Mutations in a minibinder against a bacterial PIN domain-containing protein

The starting design is an 84-residue minibinder that lays its third helix across a largely hydrophobic surface of a bacterial PIN domain-containing protein. All structures and outcomes here are computed, and none is measured.

Target sequence: MAFGTLVDSNVLLDVFTDDPQWGDWSAAHLAQAFDAGPVAINPLIFAELSVGFDRIEDLDMALPDTIEREDLPWEAAFLAGRCFLQYRRGGGARRSPLPDFYIAAHAATRGRTLLTRDRPRYLHLLPALKVISPD

Starting design: MSKFEEFKEEILDIALRLQKRLKVSGVEIVIGRAEDGRIRVELEKDGKEVIFYIPLNESTLKMTKEQRKKAYASSLKFLLLVFK

A model of the two together, with the target as the first chain:
Amino acid sequence: MAFGTLVDSNVLLDVFTDDPQWGDWSAAHLAQAFDAGPVAINPLIFAELSVGFDRIEDLDMALPDTIEREDLPWEAAFLAGRCFLQYRRGGGARRSPLPDFYIAAHAATRGRTLLTRDRPRYLHLLPALKVISPD
Amino acid sequence: MSKFEEFKEEILDIALRLQKRLKVSGVEIVIGRAEDGRIRVELEKDGKEVIFYIPLNESTLKMTKEQRKKAYASSLKFLLLVFK
Repeated sequence: MAFGTLVDSNVLLDVFTDDPQWGDWSAAHLAQAFDAGPVAINPLIFAELSVGFDRIEDLDMALPDTIEREDLPWEAAFLAGRCFLQYRRGGGARRSPLPDFYIAAHAATRGRTLLTRDRPRYLHLLPALKVISPD
Repeated sequence: MSKFEEFKEEILDIALRLQKRLKVSGVEIVIGRAEDGRIRVELEKDGKEVIFYIPLNESTLKMTKEQRKKAYASSLKFLLLVFK
């Protein structure tokens, strides 16, 4: 059973930018995630957010402490490598794991639900992973 | 007007506008000055409380008004969603 929520960068960016298409969806589901339990990000998600900020202090000011920062677990890093191996065996051309593998593996190993706008990004990586996304 | 009072007014204005936009009502907002000089912002509703701090340092004082508004709006959105 999943406990707490790992939030993908696209959901947070929707709120940051008041995205005209997805802002309301992302805000509503973040509110639901806060009601359900802890809400977290990891260093890979932080890195994706950072592209919009000149300095770390600017991003830190934009992200309140109610969004928890979790380290990437070593077990998740190993699992991400297993996902990458399957990707390569299936014909994938990338020479290193995609951030998607690490993010999905983090959620799976910590029993987090993954909140994202982009289900196809994570589709088929880890069948047991609970994903909340738009249809 | 001091920098603290200027930032306080900015934060209050943004928080009130965001409450309307997010359809979150009844949140009490208390802004004060922490002993270390940071701005302390407390939001409370129905016994649930969140507190965050905004530094008054060279980094924040060098921000333009628009940069500050963007950063406050981002943080306040996430904090207010706790009460939605």

Along helix 3, binder F78 sits among target L12, V15, F16, L30, P64 and I67, while binder L81 and V82 meet the target helix carrying F34. Binder A71, Y72, S74, S75 and L79 follow the target stretch from M61 to T66. Binder R21, on helix 1, and K77, on helix 3, form salt bridges with target D18. Each mutant is made from and compared with the working design, the best so far, which at first is the starting design.

1. Our calculations indicate that Q to R at position 67 is neutral toward complex formation. Binder Q67, on helix 3, has no lasting contact with the target, whereas the arginine forms salt bridges with target D54 and D58. These may only repay the cost of taking charged groups out of water. The mutation is not kept.

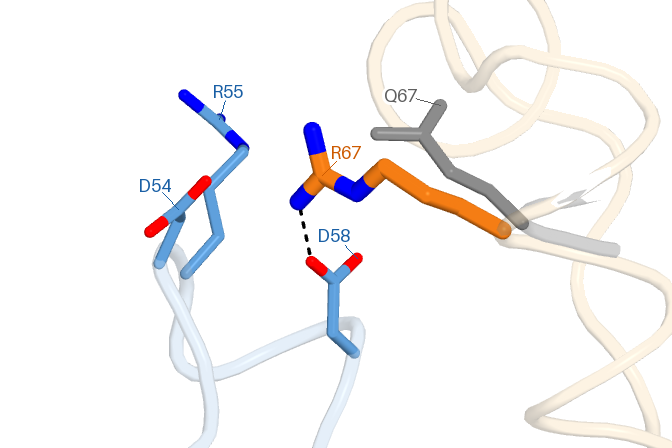
Q to R at position 67 near target D54, R55 and D58, with the old side chain gray, the new one orange and target residues blue. Throughout, dashed lines are the polar contacts of just the one model drawn; the description keeps to bonds found in a majority of the models.

2. The predicted effect of Y to L at position 53 is that binding gets neither stronger nor weaker. Neither side chain at this strand 3 position engages the target consistently, which fits the outcome. The binder keeps Y53.

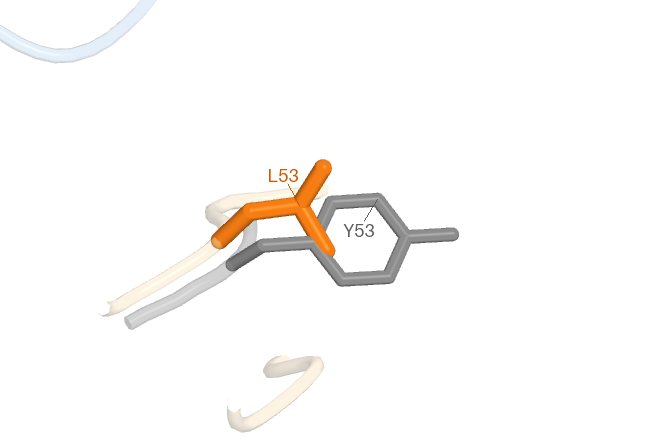
Y to L at position 53, with no target residue near enough to draw.

3. With L to D at position 81, predicted binding is far weaker than in the working design. Binder L81 rests against target A27, L30, A31 and F34, and the mutant cannot be placed reliably. Aspartate probably both removes hydrophobic contact and brings a charge to a nonpolar patch. L81 stays.

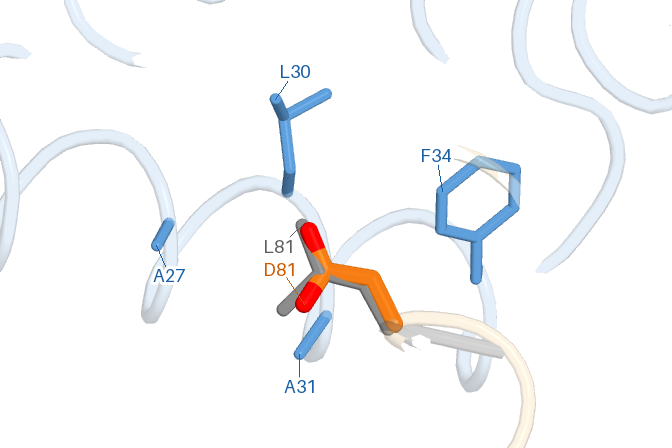
L to D at position 81, overlaid on the earlier design's pose, with target A27, L30, A31 and F34.

4. The mutant with R to V at position 21 is predicted to bind less avidly than the working design. Valine cannot replace the salt bridge from binder R21 to target D18. That loss is a plausible cause, although the mutant's position on the target is uncertain. R21 is retained.

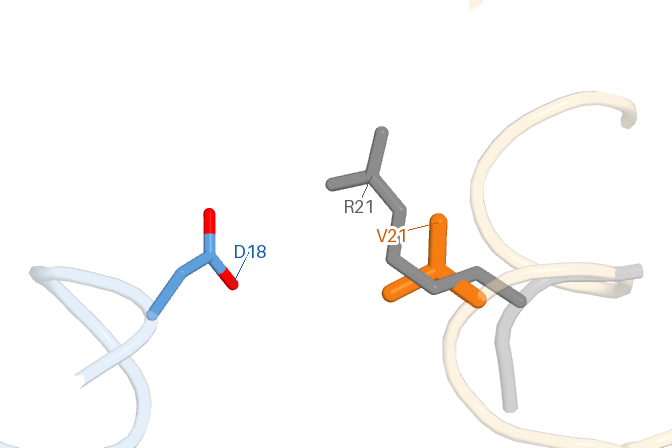
R to V at position 21, with target D18.

5. Our calculations indicate that L to A at position 81 strongly disfavors complex formation. No dependable complex emerges. Alanine adds no charge, so losing leucine's reach toward target L30 and F34 appears to be costly in itself. The working design is unchanged.

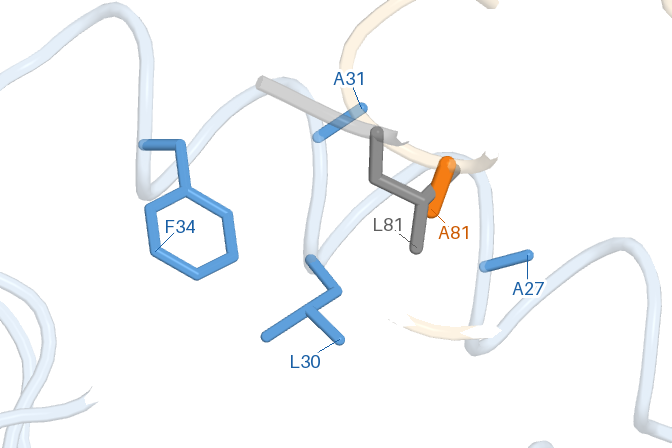
L to A at position 81, with target A27, L30, A31 and F34.

6. The computed effect of S to W at position 75 is much weaker binding. Binder S75 hydrogen-bonds to the backbone of target M61 and A62, and its own backbone bonds to that of A62. The mutant has no well-defined placement, probably because so close an approach leaves no room for an indole ring. It is set aside.

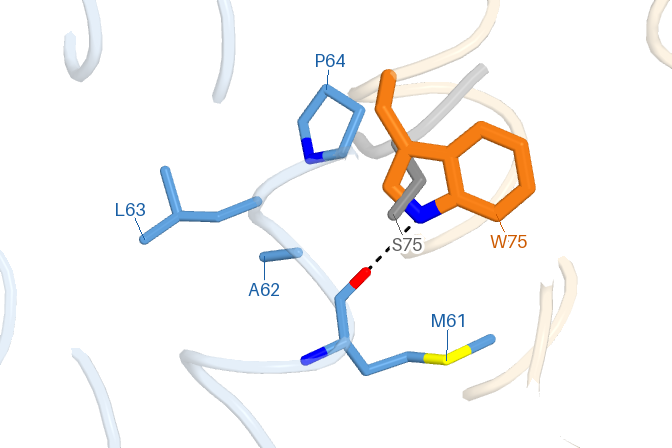
S to W at position 75, with target M61, A62, L63 and P64.

7. For T to L at position 60, predicted binding is equivalent to that of the working design. Both side chains, on helix 2, only graze target M61. Binder M63 loses its contact with target M61, and binder S75 loses a hydrogen bond to the backbone of target A62, with no evident net cost. T60 stays.

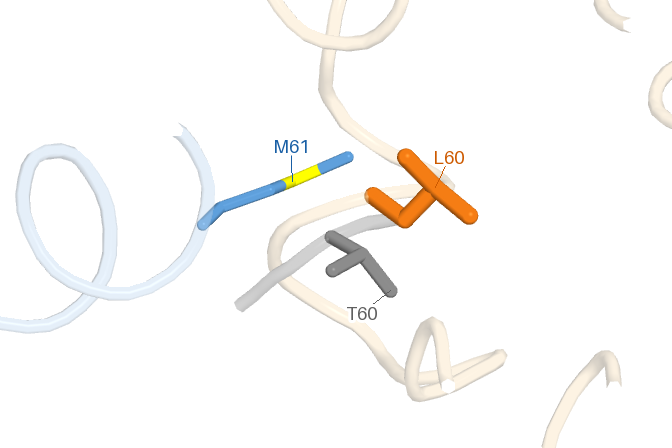
T to L at position 60, with target M61.

8. The mutant with V to L at position 82 is expected to bind less avidly than the working design. Binder V82 fits against target F34 and T66, while the mutant's contacts cannot be assigned. Leucine is also hydrophobic, so its greater length or different branching is the likelier problem. V82 is retained.

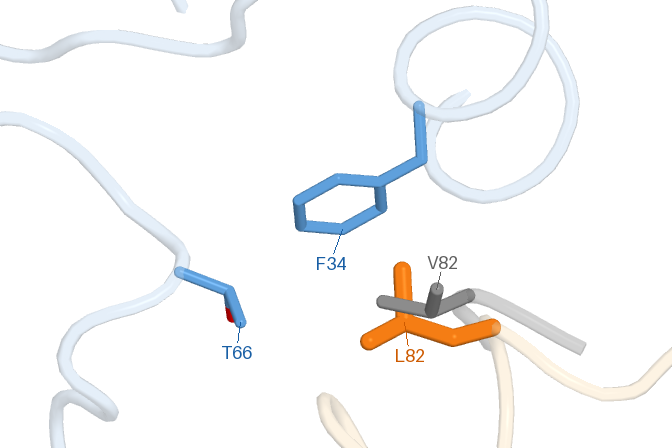
V to L at position 82, with target F34 and T66.

9. Our calculations indicate that K to E at position 84 disfavors complex formation. The binder's terminal lysine lies against target A31, and the mutant does not settle into a clear arrangement. Glutamate might be repelled by target D35, a helical turn from A31, but the contacts do not establish this. K84 stays.

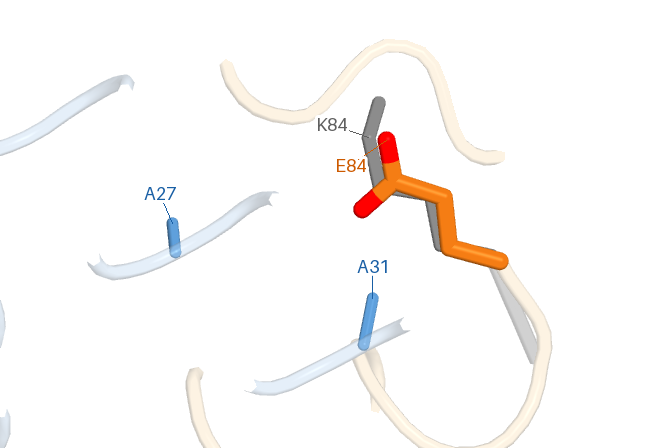
K to E at position 84, with target A27 and A31.

10. Combining R to M at position 21, S to D at position 74 and K to Y at position 77 is predicted to give much weaker binding. The mutations remove the binder's salt-bridge partners for target D18 and put a carboxylate where S74 meets target F16 and A62. Either change could hurt, but the complex is too uncertain to interpret and the effects are not separated. None is kept.

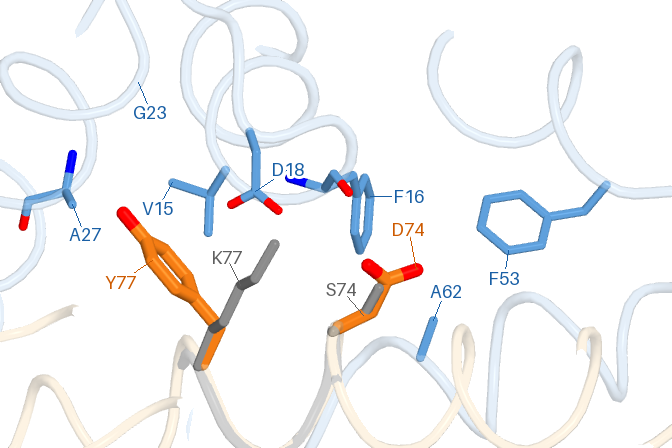
K to Y at position 77 and S to D at position 74, overlaid on the earlier design's pose, with target residues including V15, F16, D18 and A62.

11. With S to T at position 75, predicted binding is far weaker than in the working design. Threonine retains a hydroxyl, yet the mutant cannot be positioned with confidence. Even one added methyl group seems too much beside the backbone of target M61 and A62, and threonine's branching may also strain the helix. The mutation is dropped.

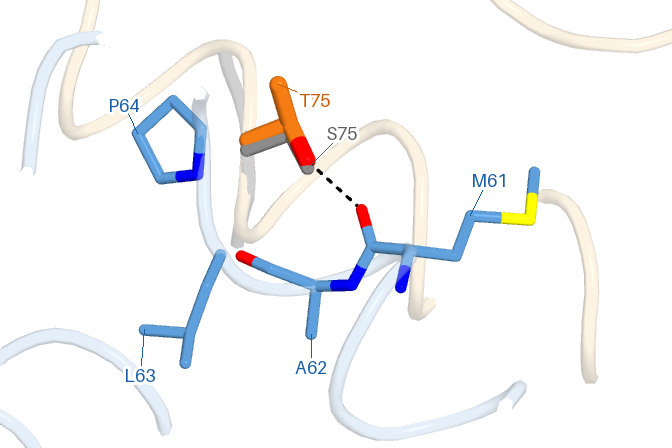
S to T at position 75, with target M61, A62, L63 and P64.

12. The mutant with K to R at position 70, S to E at position 75 and L to P at position 79 is predicted to bind far less avidly than the working design. Beforehand, binder K70 only brushes target G52, and binder L79 covers target P64 and T66. No trustworthy geometry emerges for the mutant. Glutamate may crowd position 75 and proline may distort helix 3, but the blame cannot be divided. All three are discarded.

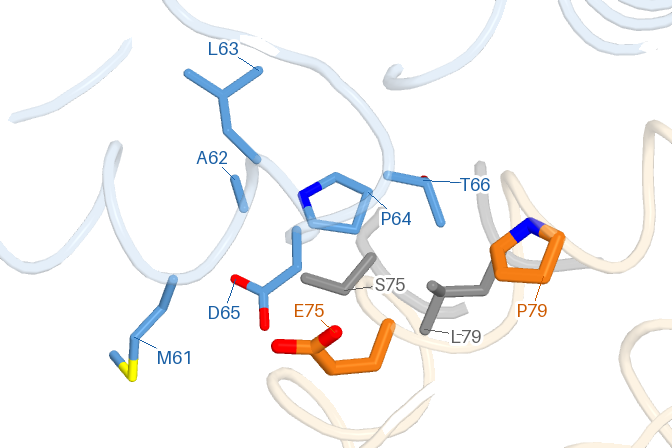
S to E at position 75 and L to P at position 79, with target M61 through T66.

13. Our calculations indicate that F to L at position 78 strongly favors complex formation. Leucine keeps the contacts with target L12, F16, P64 and I67 and gives up those with V15 and L30. Binder K70 now hydrogen-bonds to the backbone of target G52 and leans on target F53, while binder S75 trades a hydrogen bond for packing at target A62. The smaller side chain may let the whole helix seat better. This mutant becomes the working design.

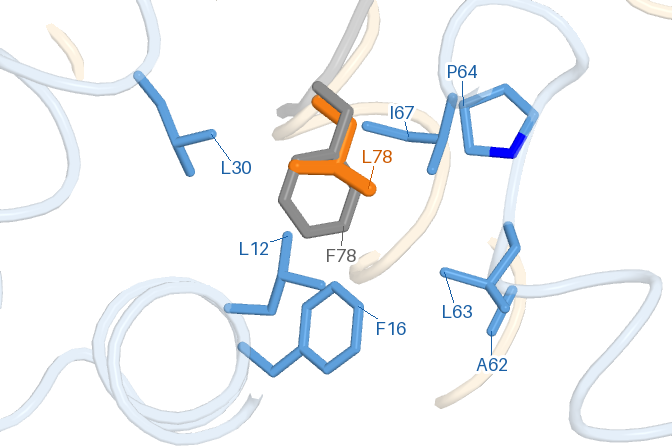
F to L at position 78, with target residues including L12, F16, L30, P64 and I67.

14. The expected effect of L to K at position 81 is much weaker binding. Lysine still touches target A27 and gains a salt bridge with target D24, but it leaves L30 and F34. Contacts also shift elsewhere: binder Q67 bonds to target R55, for example, while binder V50 parts from target T66. The ion pair apparently cannot replace the hydrophobic packing, and L81 stays.

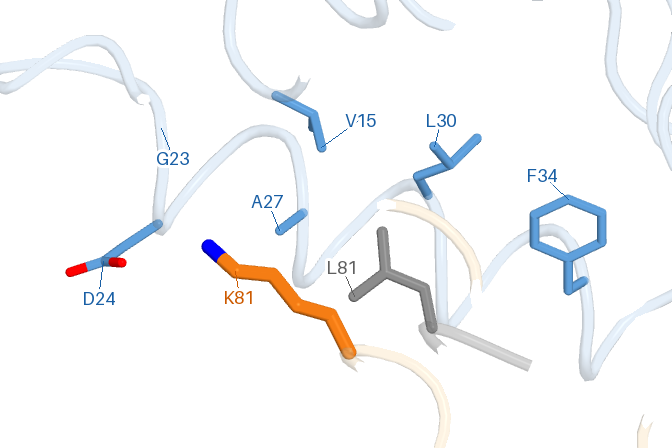
L to K at position 81, with target residues including D24, A27, L30 and F34.

15. With F to W at position 52, S to A at position 59 and S to F at position 74, predicted binding is stronger than in the working design. On strand 3, binder W52 keeps the contact with target P64 but not M61. On helix 2, binder A59 retains the backbone hydrogen bond to target R55 and adds contact with E57. Binder F74 reaches target F53 as well as F16 and A62, and binder S75 regains its lost hydrogen bond to target A62. The aromatic cluster at position 74 is a plausible contributor, but no mutation is tested alone. All three are carried forward.

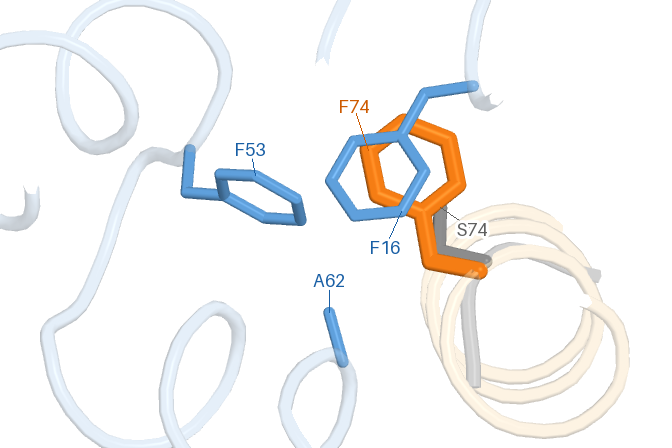
S to F at position 74, with target F16, F53 and A62.

16. The mutant with A to I at position 71 is expected to bind about as well as the working design. Isoleucine adds target D58 to the contacts with M61 and A62, and binder V82 picks up target T66. Losses elsewhere, including a salt bridge from binder K48 to target D35, may offset these gains. A71 is retained.

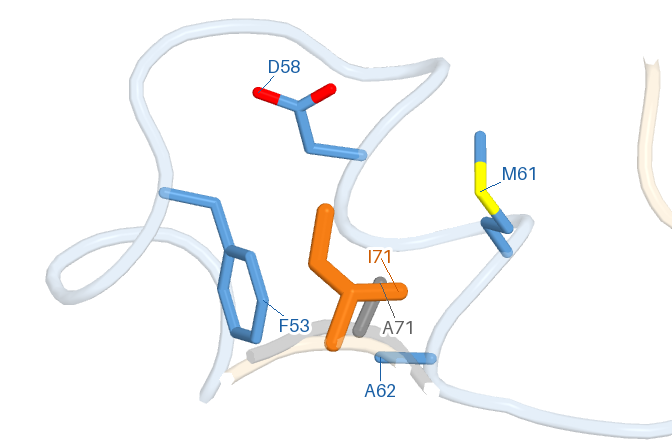
A to I at position 71, with target F53, D58, M61 and A62.

17. Our calculations indicate that I to V at position 54, F to N at position 74 and L to F at position 78 together disfavor complex formation. Binder V54, on strand 3, scarcely reaches target M61, which isoleucine contacts, and binder N74 loses target F53. Binder F78 recovers target V15 and L30, while binder K70 lets go of target G52 and F53. This mirrors mutant 13 and suggests that position 78 contributes, although the others may too. None is kept.

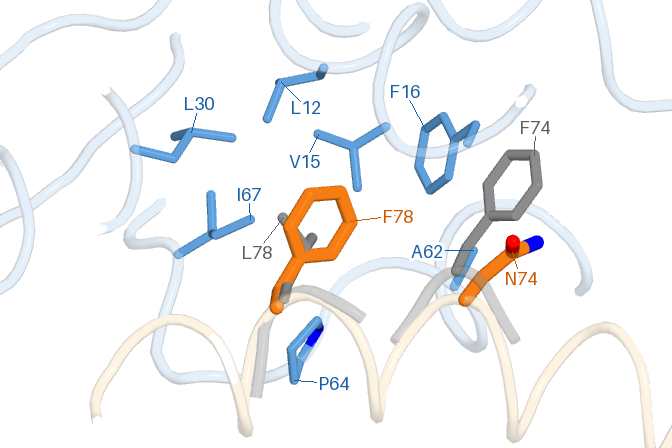
L to F at position 78 and F to N at position 74, with target residues including V15, F16, L30 and A62.

18. The predicted effect of S to A at position 75 is stronger binding. Alanine gives up the hydroxyl's hydrogen bonds but keeps the backbone-to-backbone bond with target A62 and the packing against A62 and P64. Binder Q67 gains a hydrogen bond to target D54. Given the larger residues tried at position 75, small size seems to matter more than the hydroxyl, and alanine also suits a helix. The mutation is kept.

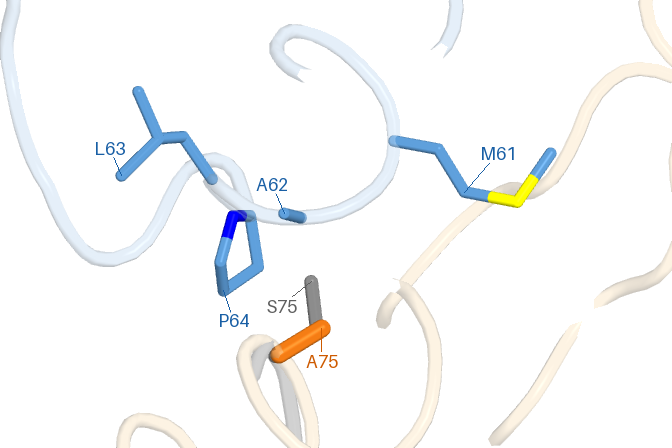
S to A at position 75, with target M61, A62, L63 and P64.

Mutant 18 is the best design overall, with a confidently modelled interface and far stronger predicted binding than the start. It carries F to W at position 52, S to A at position 59, S to F at position 74, S to A at position 75 and F to L at position 78.

Final design: MSKFEEFKEEILDIALRLQKRLKVSGVEIVIGRAEDGRIRVELEKDGKEVIWYIPLNEATLKMTKEQRKKAYAFALKLLLLVFK

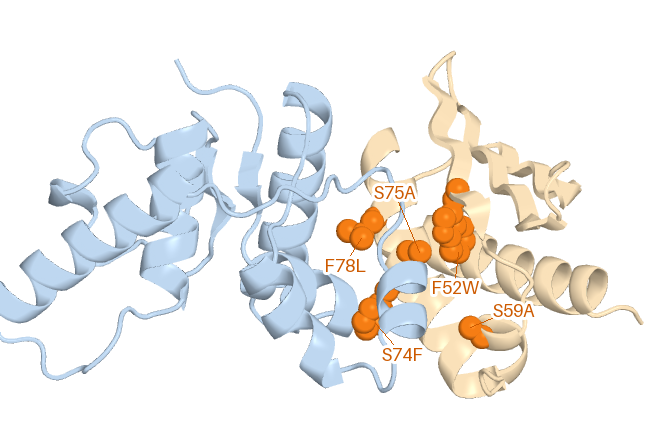
The final complex, with the target pale blue, the binder pale orange and side chains that differ from the start as orange spheres.

The predictions favor a binder whose helix 3 carries the interface with hydrophobic side chains sized to each site. They prefer leucine to phenylalanine at position 78, against target F16, P64 and I67, and alanine at position 75, where the backbones meet. Leucine suits position 81, over target L30 and F34, and valine suits position 82. Binder F74, beside target F16 and F53, is favored as part of a set with W52 and A59. Around this core, the predictions support keeping binder R21 opposite target D18 and lysine at position 84; binder K77 also pairs with D18 but is never mutated alone. Extra contacts from positions 67 and 71 bring no predicted gain. The changes to avoid are anything larger than serine at position 75, a short or charged residue at 81, a longer one at 82, an acidic one at 84, and loss of the positive charge facing target D18.